Engineer: The target is bacterial coenzyme F420:L-glutamate ligase: MDFQELLKKRRSIRDFRNEEVPLPVLQEILRDTCLAPTAGNGQPCRFIVIRDRGLMKRLSDDSKKSLLADIARSPDSPLKKYEAALKDEGFNVFYNAPCLVLITGPKGIHSLEVDCALTAAYFMFSAVSRGLGTCWIALGAHIRNRELLAGIGVPESCRIVAPIVVGYPAGIPKASERHAPDIVKIV
The starting minibinder is: MSEEEAREVLELIDEMANDAYDRADGSDDGGADAVMIAYYLQSARRHPDDLDELREILRELEAYL

In silico complex, binder last:
């Protein structure tokens, strides 16, 4: 698949086949992901691969609990549009994905969010190039239970930046329309 | 009979969700419509034999068309 084709094909996938992603394929994707540029080539991102669906459900439940608490404290929250789904005990923010990759890193790195976002983009394109689908799950980044975080390998000194689900897509949405770039000035 | 009707409504929900995805103005980075469409599809699949629930979900999905 050429790069221009890859740019057009990557879509956020929220419905997956019940097929597992082979561990060797995940490892290849993670190797490619390390090619992402990072500040000073520091490579601060740490990866946690979760293939246990029961654990993914526990992570989803904790993130939902935290988000509902945030909504209760801020009635004008833009998160309120998700409230019905967040209150539904059957809803999993990671959908039916067979695999969740958490991109994490040390809290003290000021470039951490930028480094992890570039790393996440490499992860997503590498996965799509192999016929997989992905989605960055912003609603899955609010896990606050300390025992749960420690149990999956996120120490107090680190935080979750990008939860990304990965699997074989059950269907691929049509390409979204994009407006032309807003070129403010060429000097 | 009721089970067959529920199966037919579930298939319609799947088709409608796919059409709603195509029309959603949300971006790939998780527009609110895309998240809610995905939620309704999951909910329907968790209640495959509950015709009343499936009909309610179908009605909710119509808002995204």
């Amino acid at each position: 698949m050429d790069f221009q084709e890859l740019l057009k094909k990557r879509r956020s996938i929220r419905d997956f086949r019940n097929e597992e992603v082979p561990l060797p394929v995940l490892q290849e994707i993670l190797r490619d992901t390390c090619l992402a540029p990072t500040a000073g080539n520091g490579q601060p991102c740490r990866f946690i691969v979760i293939r246990d669906r029961g654990l993914m459900k526990r992570l989803s439940d904790d993130s939902k609990k935290s988000l509902l608490a945030d909504i209760a404290r801020s009635p004008d929250s833009p998160l309120k549009k998700y409230e019905a789904a967040l209150k539904d005990e059957g809803f999993n923010v990671f959908y039916n994905a067979p695999c969740l990759v958490l991109i994490t890193g040390p809290k003290g790195i000021h470039s951490l969010e930028v480094d992890c976002a570039l790393t996440a983009a490499y992860f997503m394109f590498s996965a799509v190039s192999r016929g997989l689908g992905t989605c960055w799950i912003a609603l899955g980044a609010h896990i606050r239970n300390r025992e749960l975080l420690a149990g999956i390998g996120v120490p107090e000194s680190c935080r979750i930046v990008a939860p990304i689900v990965v699997g074989y897509p059950a269907g691929i949405p049509k390409a979204s329309e994009r407006h032309a770039p807003d070129i403010v000035k060429i000097v | 009979m009721s089970e067959e009707e529920a199966r037919e409504v579930l298939e319609l929900i799947d088709e409608m969700a796919n059409d709603a995805y195509d029309r959603a103005d949300g971006s790939d980075d998780g527009g609110a419509d895309a998240v809610m469409i995905a939620y309704y599809l999951q909910s329907a699949r968790r209640h495959p034999d509950d015709l009343d629930e499936l009909r309610e979900i179908l009605r909710e999905l119509e808002a995204y068309l």

Analyst: Every structure, gain, loss and neutral result here is computed rather than measured.

Engineer: Binder N18 has no steady contact, Y21 grazes target R14, and Y39 rests against target A85, D88 and F91, hydrogen-bonding to D88. Before I order N18->Q, Y21->F and Y39->V, do they hurt binding?

Analyst: No, they are predicted to help, and this becomes the parent sequence. The pose shifts: Q18 brushes target D15 and G171, F21 settles against target R14, and V39 keeps its neighbours without the hydrogen bond. The smaller valine may let binder V35 reach target F91 and L139, though no mutation is isolated.

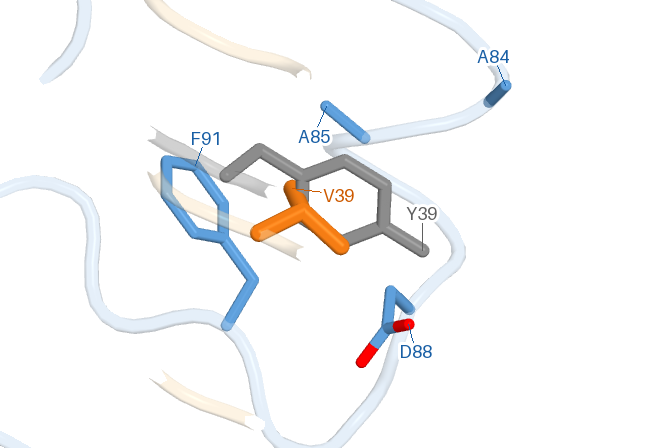
Y39->V near target A85, D88 and F91, with the old side chain gray, the new orange and target residues blue. In every panel, a dashed line is a polar contact in that particular model; only those that persist from model to model count as bonds in the text.

Engineer: Binder F21 contacts target R14, and D22 hydrogen-bonds to target K174's backbone. Tell me whether F21->I with D22->Y affects binding.

Analyst: It seems to: predicted binding weakens sharply, so the parent sequence stays. I21 and Y22 bond to the backbone of target R14 and D15, respectively. Losing the target K174 bond probably contributes.

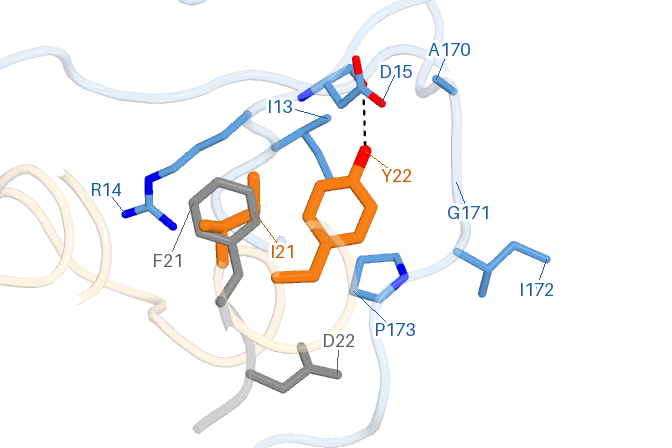
D22->Y and F21->I near target R14, D15 and P173, with the old binder overlaid on the new pose.

Engineer: Binder A32 lies against target K81 and Y82, and A38 against target Y95. Tell me plainly whether A32->I with A38->V helps or harms.

Analyst: Harms, greatly, in the prediction; neither is kept. Both retain their partners and V38 adds target F91, but binder M36 and V39 lose target A85 and D88, respectively. The branched side chains may wedge the helix away.

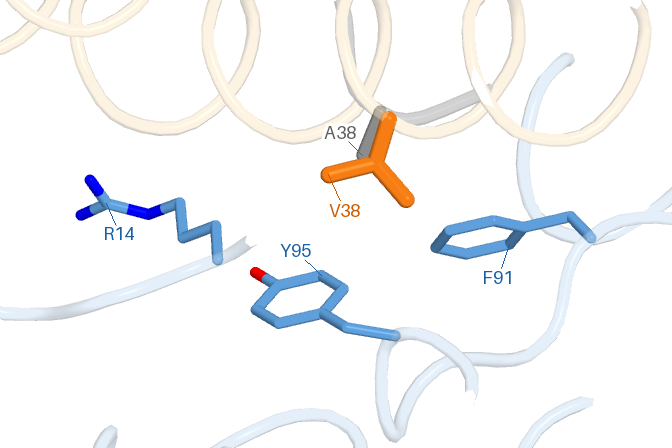
A38->V beside target R14, F91 and Y95.

Engineer: Binder R46 salt-bridges target D88 and bonds to target G90's backbone. Say whether R46->Y raises binding, with A32->I again beside target K81 and Y82.

Analyst: It doesn't; predicted binding falls steeply, and both are dropped. No reliable pose emerges, so contacts cannot explain it, though suspicion of isoleucine at 32 grows.

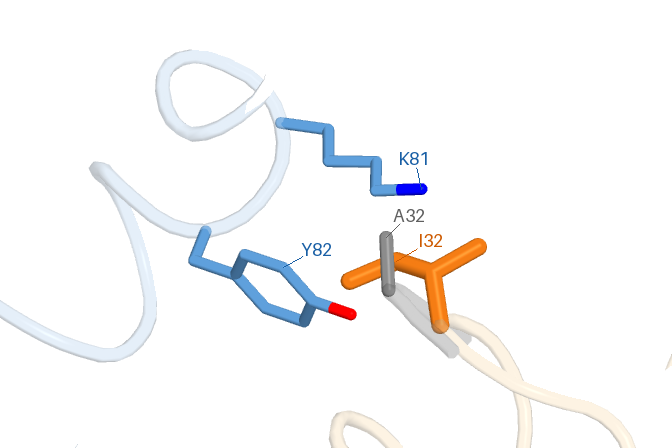
A32->I beside target K81 and Y82.

Engineer: Binder Q18 skims target D15 and G171, while R23 and E62 lack steady contacts. With Q18->D, R23->A and E62->A, is the binder less sticky?

Analyst: Yes, less sticky as modelled, so none carries forward. The alanines make no lasting contact, while D18 puts negative charge near target D15, suggesting repulsion.

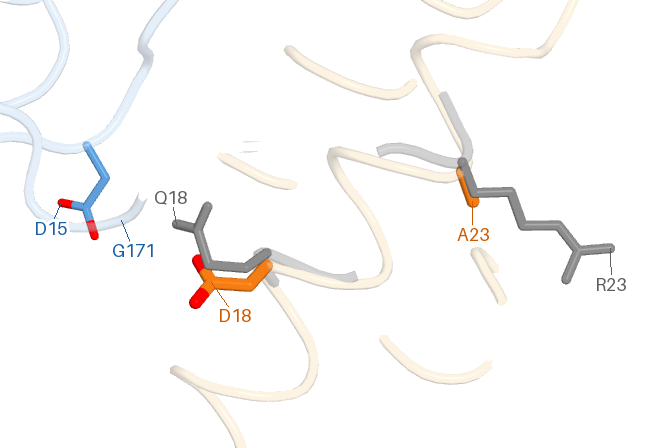
Q18->D and R23->A, with target D15 and G171.

Engineer: Binder Q18 grazes target D15 and G171, V35 nestles against target Y82, F91 and L139, and R45 salt-bridges target D15. Before I order Q18->N, V35->F and R45->P, do they hurt?

Analyst: Yes, predicted binding suffers badly, and the parent sequence stands. There is no trustworthy pose. Phenylalanine could overcrowd the hydrophobic patch, while proline removes a charge and may disrupt helix 2.

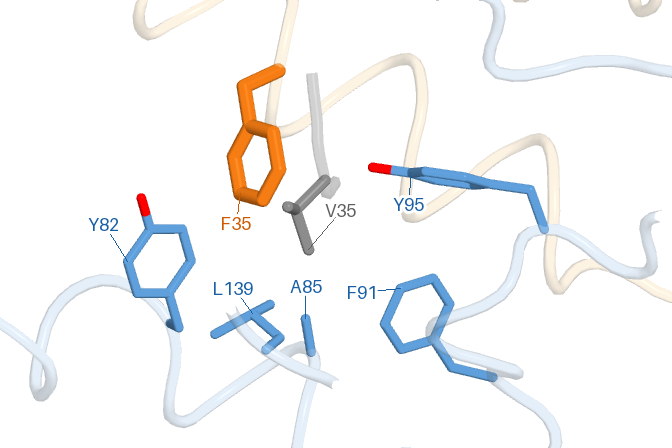
V35->F overlaid on the earlier pose, near target Y82, F91 and L139.

Engineer: Binder F21, A38 and R45 meet target R14, Y95 and D15, respectively. Tell me whether F21->Y, A38->S and R45->Y affect binding.

Analyst: They seem to: computed binding weakens, so they are discarded. The partners persist, but Y45 replaces a salt bridge with a hydrogen bond, and binder D14 approaches target D15. Poorer charge pairing may be responsible.

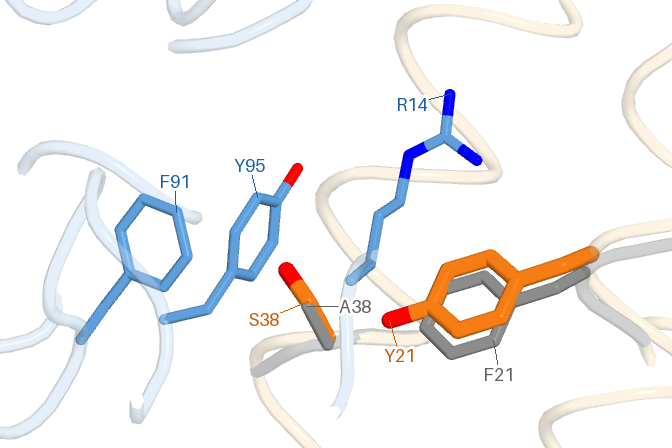
A38->S and F21->Y near target R14, F91 and Y95.

Engineer: Binder D25 salt-bridges target R11 and R14 and hydrogen-bonds to target S176; G31 hardly reaches target Y82. Plainly, does D25->E with G31->D help or harm?

Analyst: Helps, by prediction, and both join the parent sequence. E25 lies against target R11 and S176, keeping the R11 bridge, while D31 only brushes target Y82. Glutamate's longer reach may suit this basic patch.

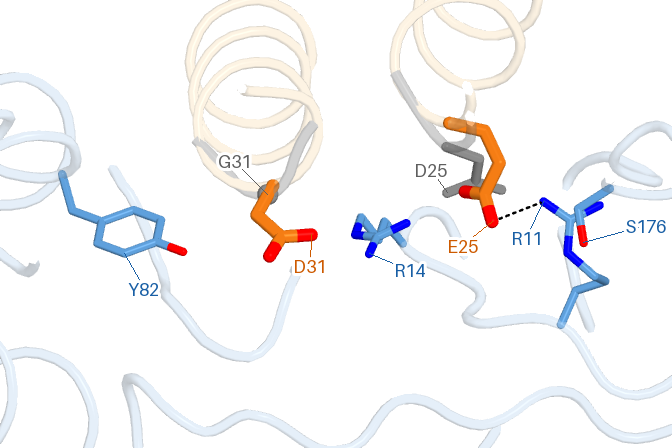
D25->E and G31->D with target R11, R14, Y82 and S176.

Engineer: Binder I13 and D14 have no steady partners, and D22 bonds to target K174's backbone. Say whether I13->V, D14->R and D22->S raise binding.

Analyst: They do in the prediction, and all carry forward. V13 stays off the interface, S22 keeps the backbone bond, and binder R14 grazes target D15, though binder R46 loses its salt bridge. Removing negative charge near target D15 may help.

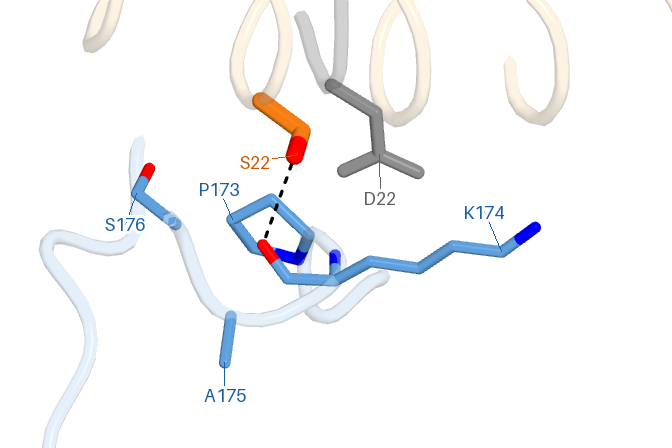
D22->S beside target P173, K174, A175 and S176.

Engineer: Binder S22 holds target K174, M36 touches target A85, and V39 meets target A85, D88 and F91. With S22->D, M36->Q and V39->Y, is the binder less sticky?

Analyst: Yes, far less sticky as modelled; the parent sequence stays. D22 keeps the backbone bond and Y39 regains its bond to target D88, but Q36 loses contact. Lost methionine packing and renewed bulk at 39 plausibly outweigh that extra bond.

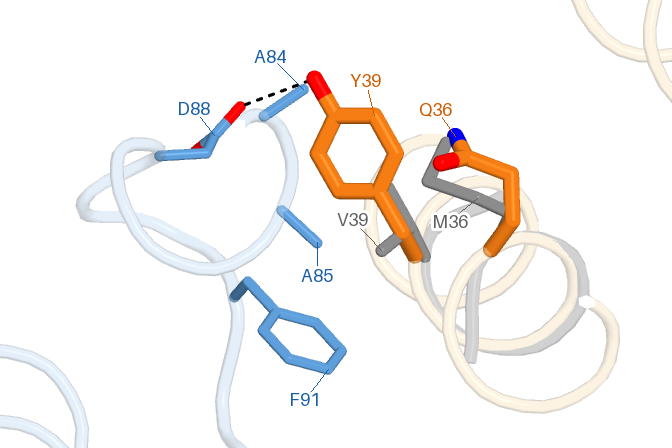
V39->Y and M36->Q near target A85, D88 and F91.

Engineer: Binder Q18 now rests on target G171 and P173; Q42 contacts target F91 and bonds to target N92's backbone. Before I order Q18->S and Q42->H, do they hurt?

Analyst: Yes, predicted binding suffers, so neither stays. S18 only skims target I172 through K174, and H42 bonds instead to target N96 and R14's backbone. These new bonds apparently cannot replace the glutamines' fit.

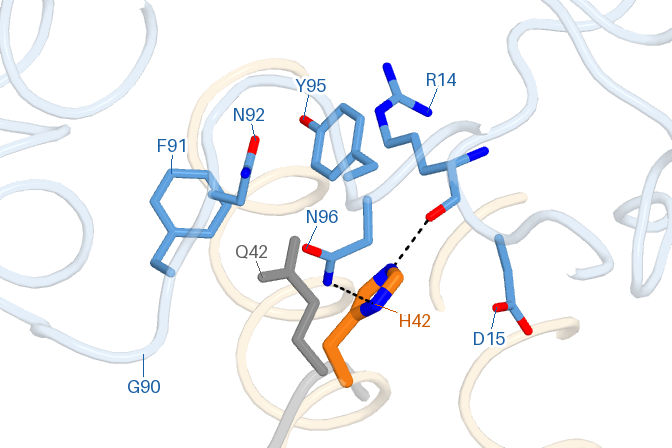
Q42->H among target R14, F91, N92, Y95 and N96.

Engineer: Binder D28, in a loop, and E53, in helix 3, make no regular target contact. Tell me whether D28->P with E53->V affects binding.

Analyst: It seems to: predicted binding improves, and both enter the parent sequence. Neither new residue engages the target, so contacts don't explain it. Proline might stiffen the loop.

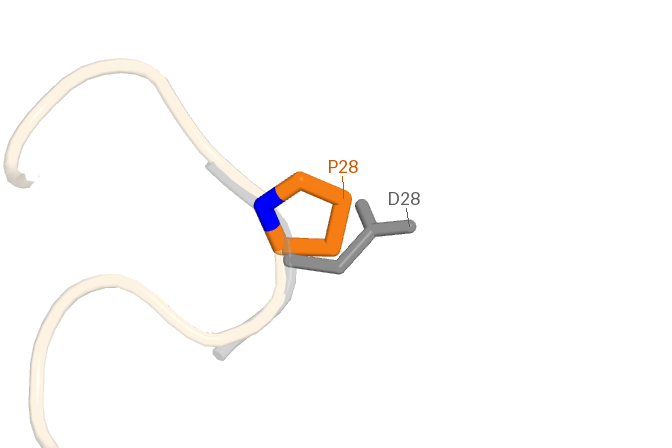
D28->P, with no target residue close enough to draw.

Engineer: Binder R45 salt-bridges target D15, while E60 and E62 lack steady partners. Plainly, do R45->K, E60->L and E62->R help or harm?

Analyst: Neither, really, as computed, so the parent sequence is unchanged. K45 keeps the bridge, and L60 and R62 remain off the interface. Positive charge may be what matters at 45.

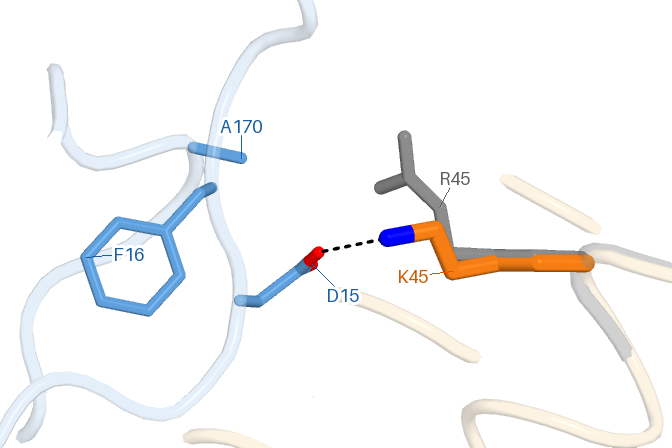
R45->K near target D15, F16 and A170.

Engineer: Binder D31 now salt-bridges target K81 and hydrogen-bonds to target Y82. A34 touches target R14, and Q42 holds target F91 and N92. Say whether D31->V, A34->Y and Q42->I raise binding.

Analyst: They don't; they greatly lower predicted binding and are dropped. Without a dependable pose, lost polar bonds and crowding at 34 are only guesses.

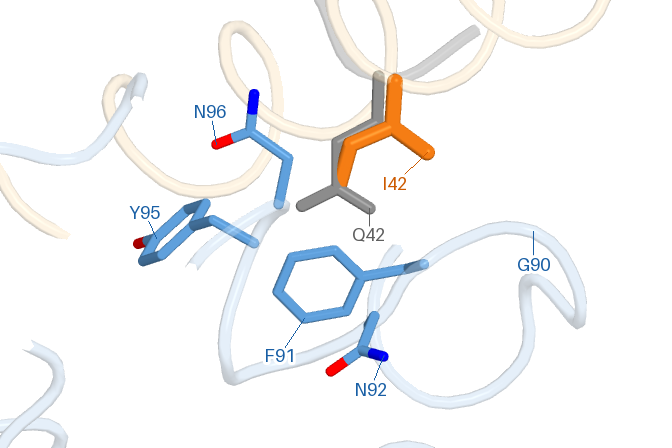
Q42->I near target F91, N92 and Y95.

Engineer: Binder Q18 contacts target G171, L41 contacts target D15, and Q42 bonds to target N92's backbone. With Q18->M, L41->A and Q42->M, is the binder less sticky?

Analyst: Yes, much less sticky by prediction, so none is kept. M18 spreads over target G171 through P173, A41 loses contact, and M42 meets target F91, N92 and Y95 without the hydrogen bond. Extra nonpolar contact apparently cannot repay those losses.

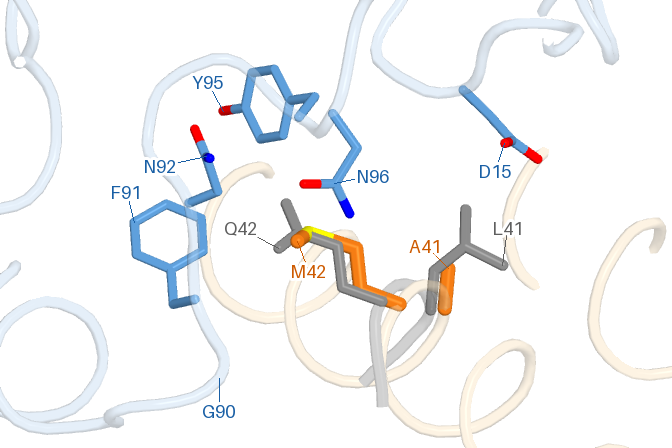
Q42->M and L41->A near target D15, F91, N92 and Y95.

Engineer: Which design comes out best?

Analyst: The parent sequence that gains D28->P and E53->V, with a confidently modelled interface and far better predicted binding than the start: MSEEEAREVLELVREMAQDAFSRAEGSPDGDADAVMIAVYLQSARRHPDDLDVLREILRELEAYL

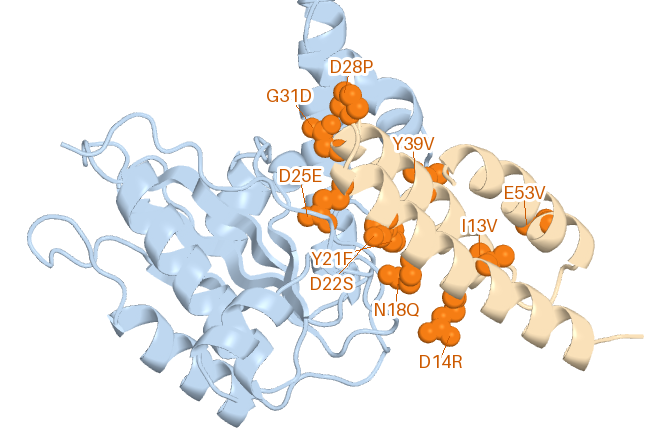
The final complex, with the target pale blue, the binder pale orange and side chains differing from the start as orange spheres.

Engineer: What does this target want from a binder?

Analyst: The predictions favor a compact nonpolar face on helix 2: binder A32, V35, M36, A38 and V39 against target Y82, A85, F91, Y95 and L139. Around it, they favor an acid at 31 for target K81, glutamine at 42 and arginine at 46 for the backbone of target N92 and G90, and positive charge at 45 for target D15.

On helix 1, they favor phenylalanine at 21 against target R14, serine at 22 for target K174's backbone, and glutamate at 25 for target R11 and R178.

They disfavor extra bulk at the small helix 2 positions, proline within that helix, acids near target D15, and replacing binder Q42. Because the mutations come in groups, each single-position preference remains an inference.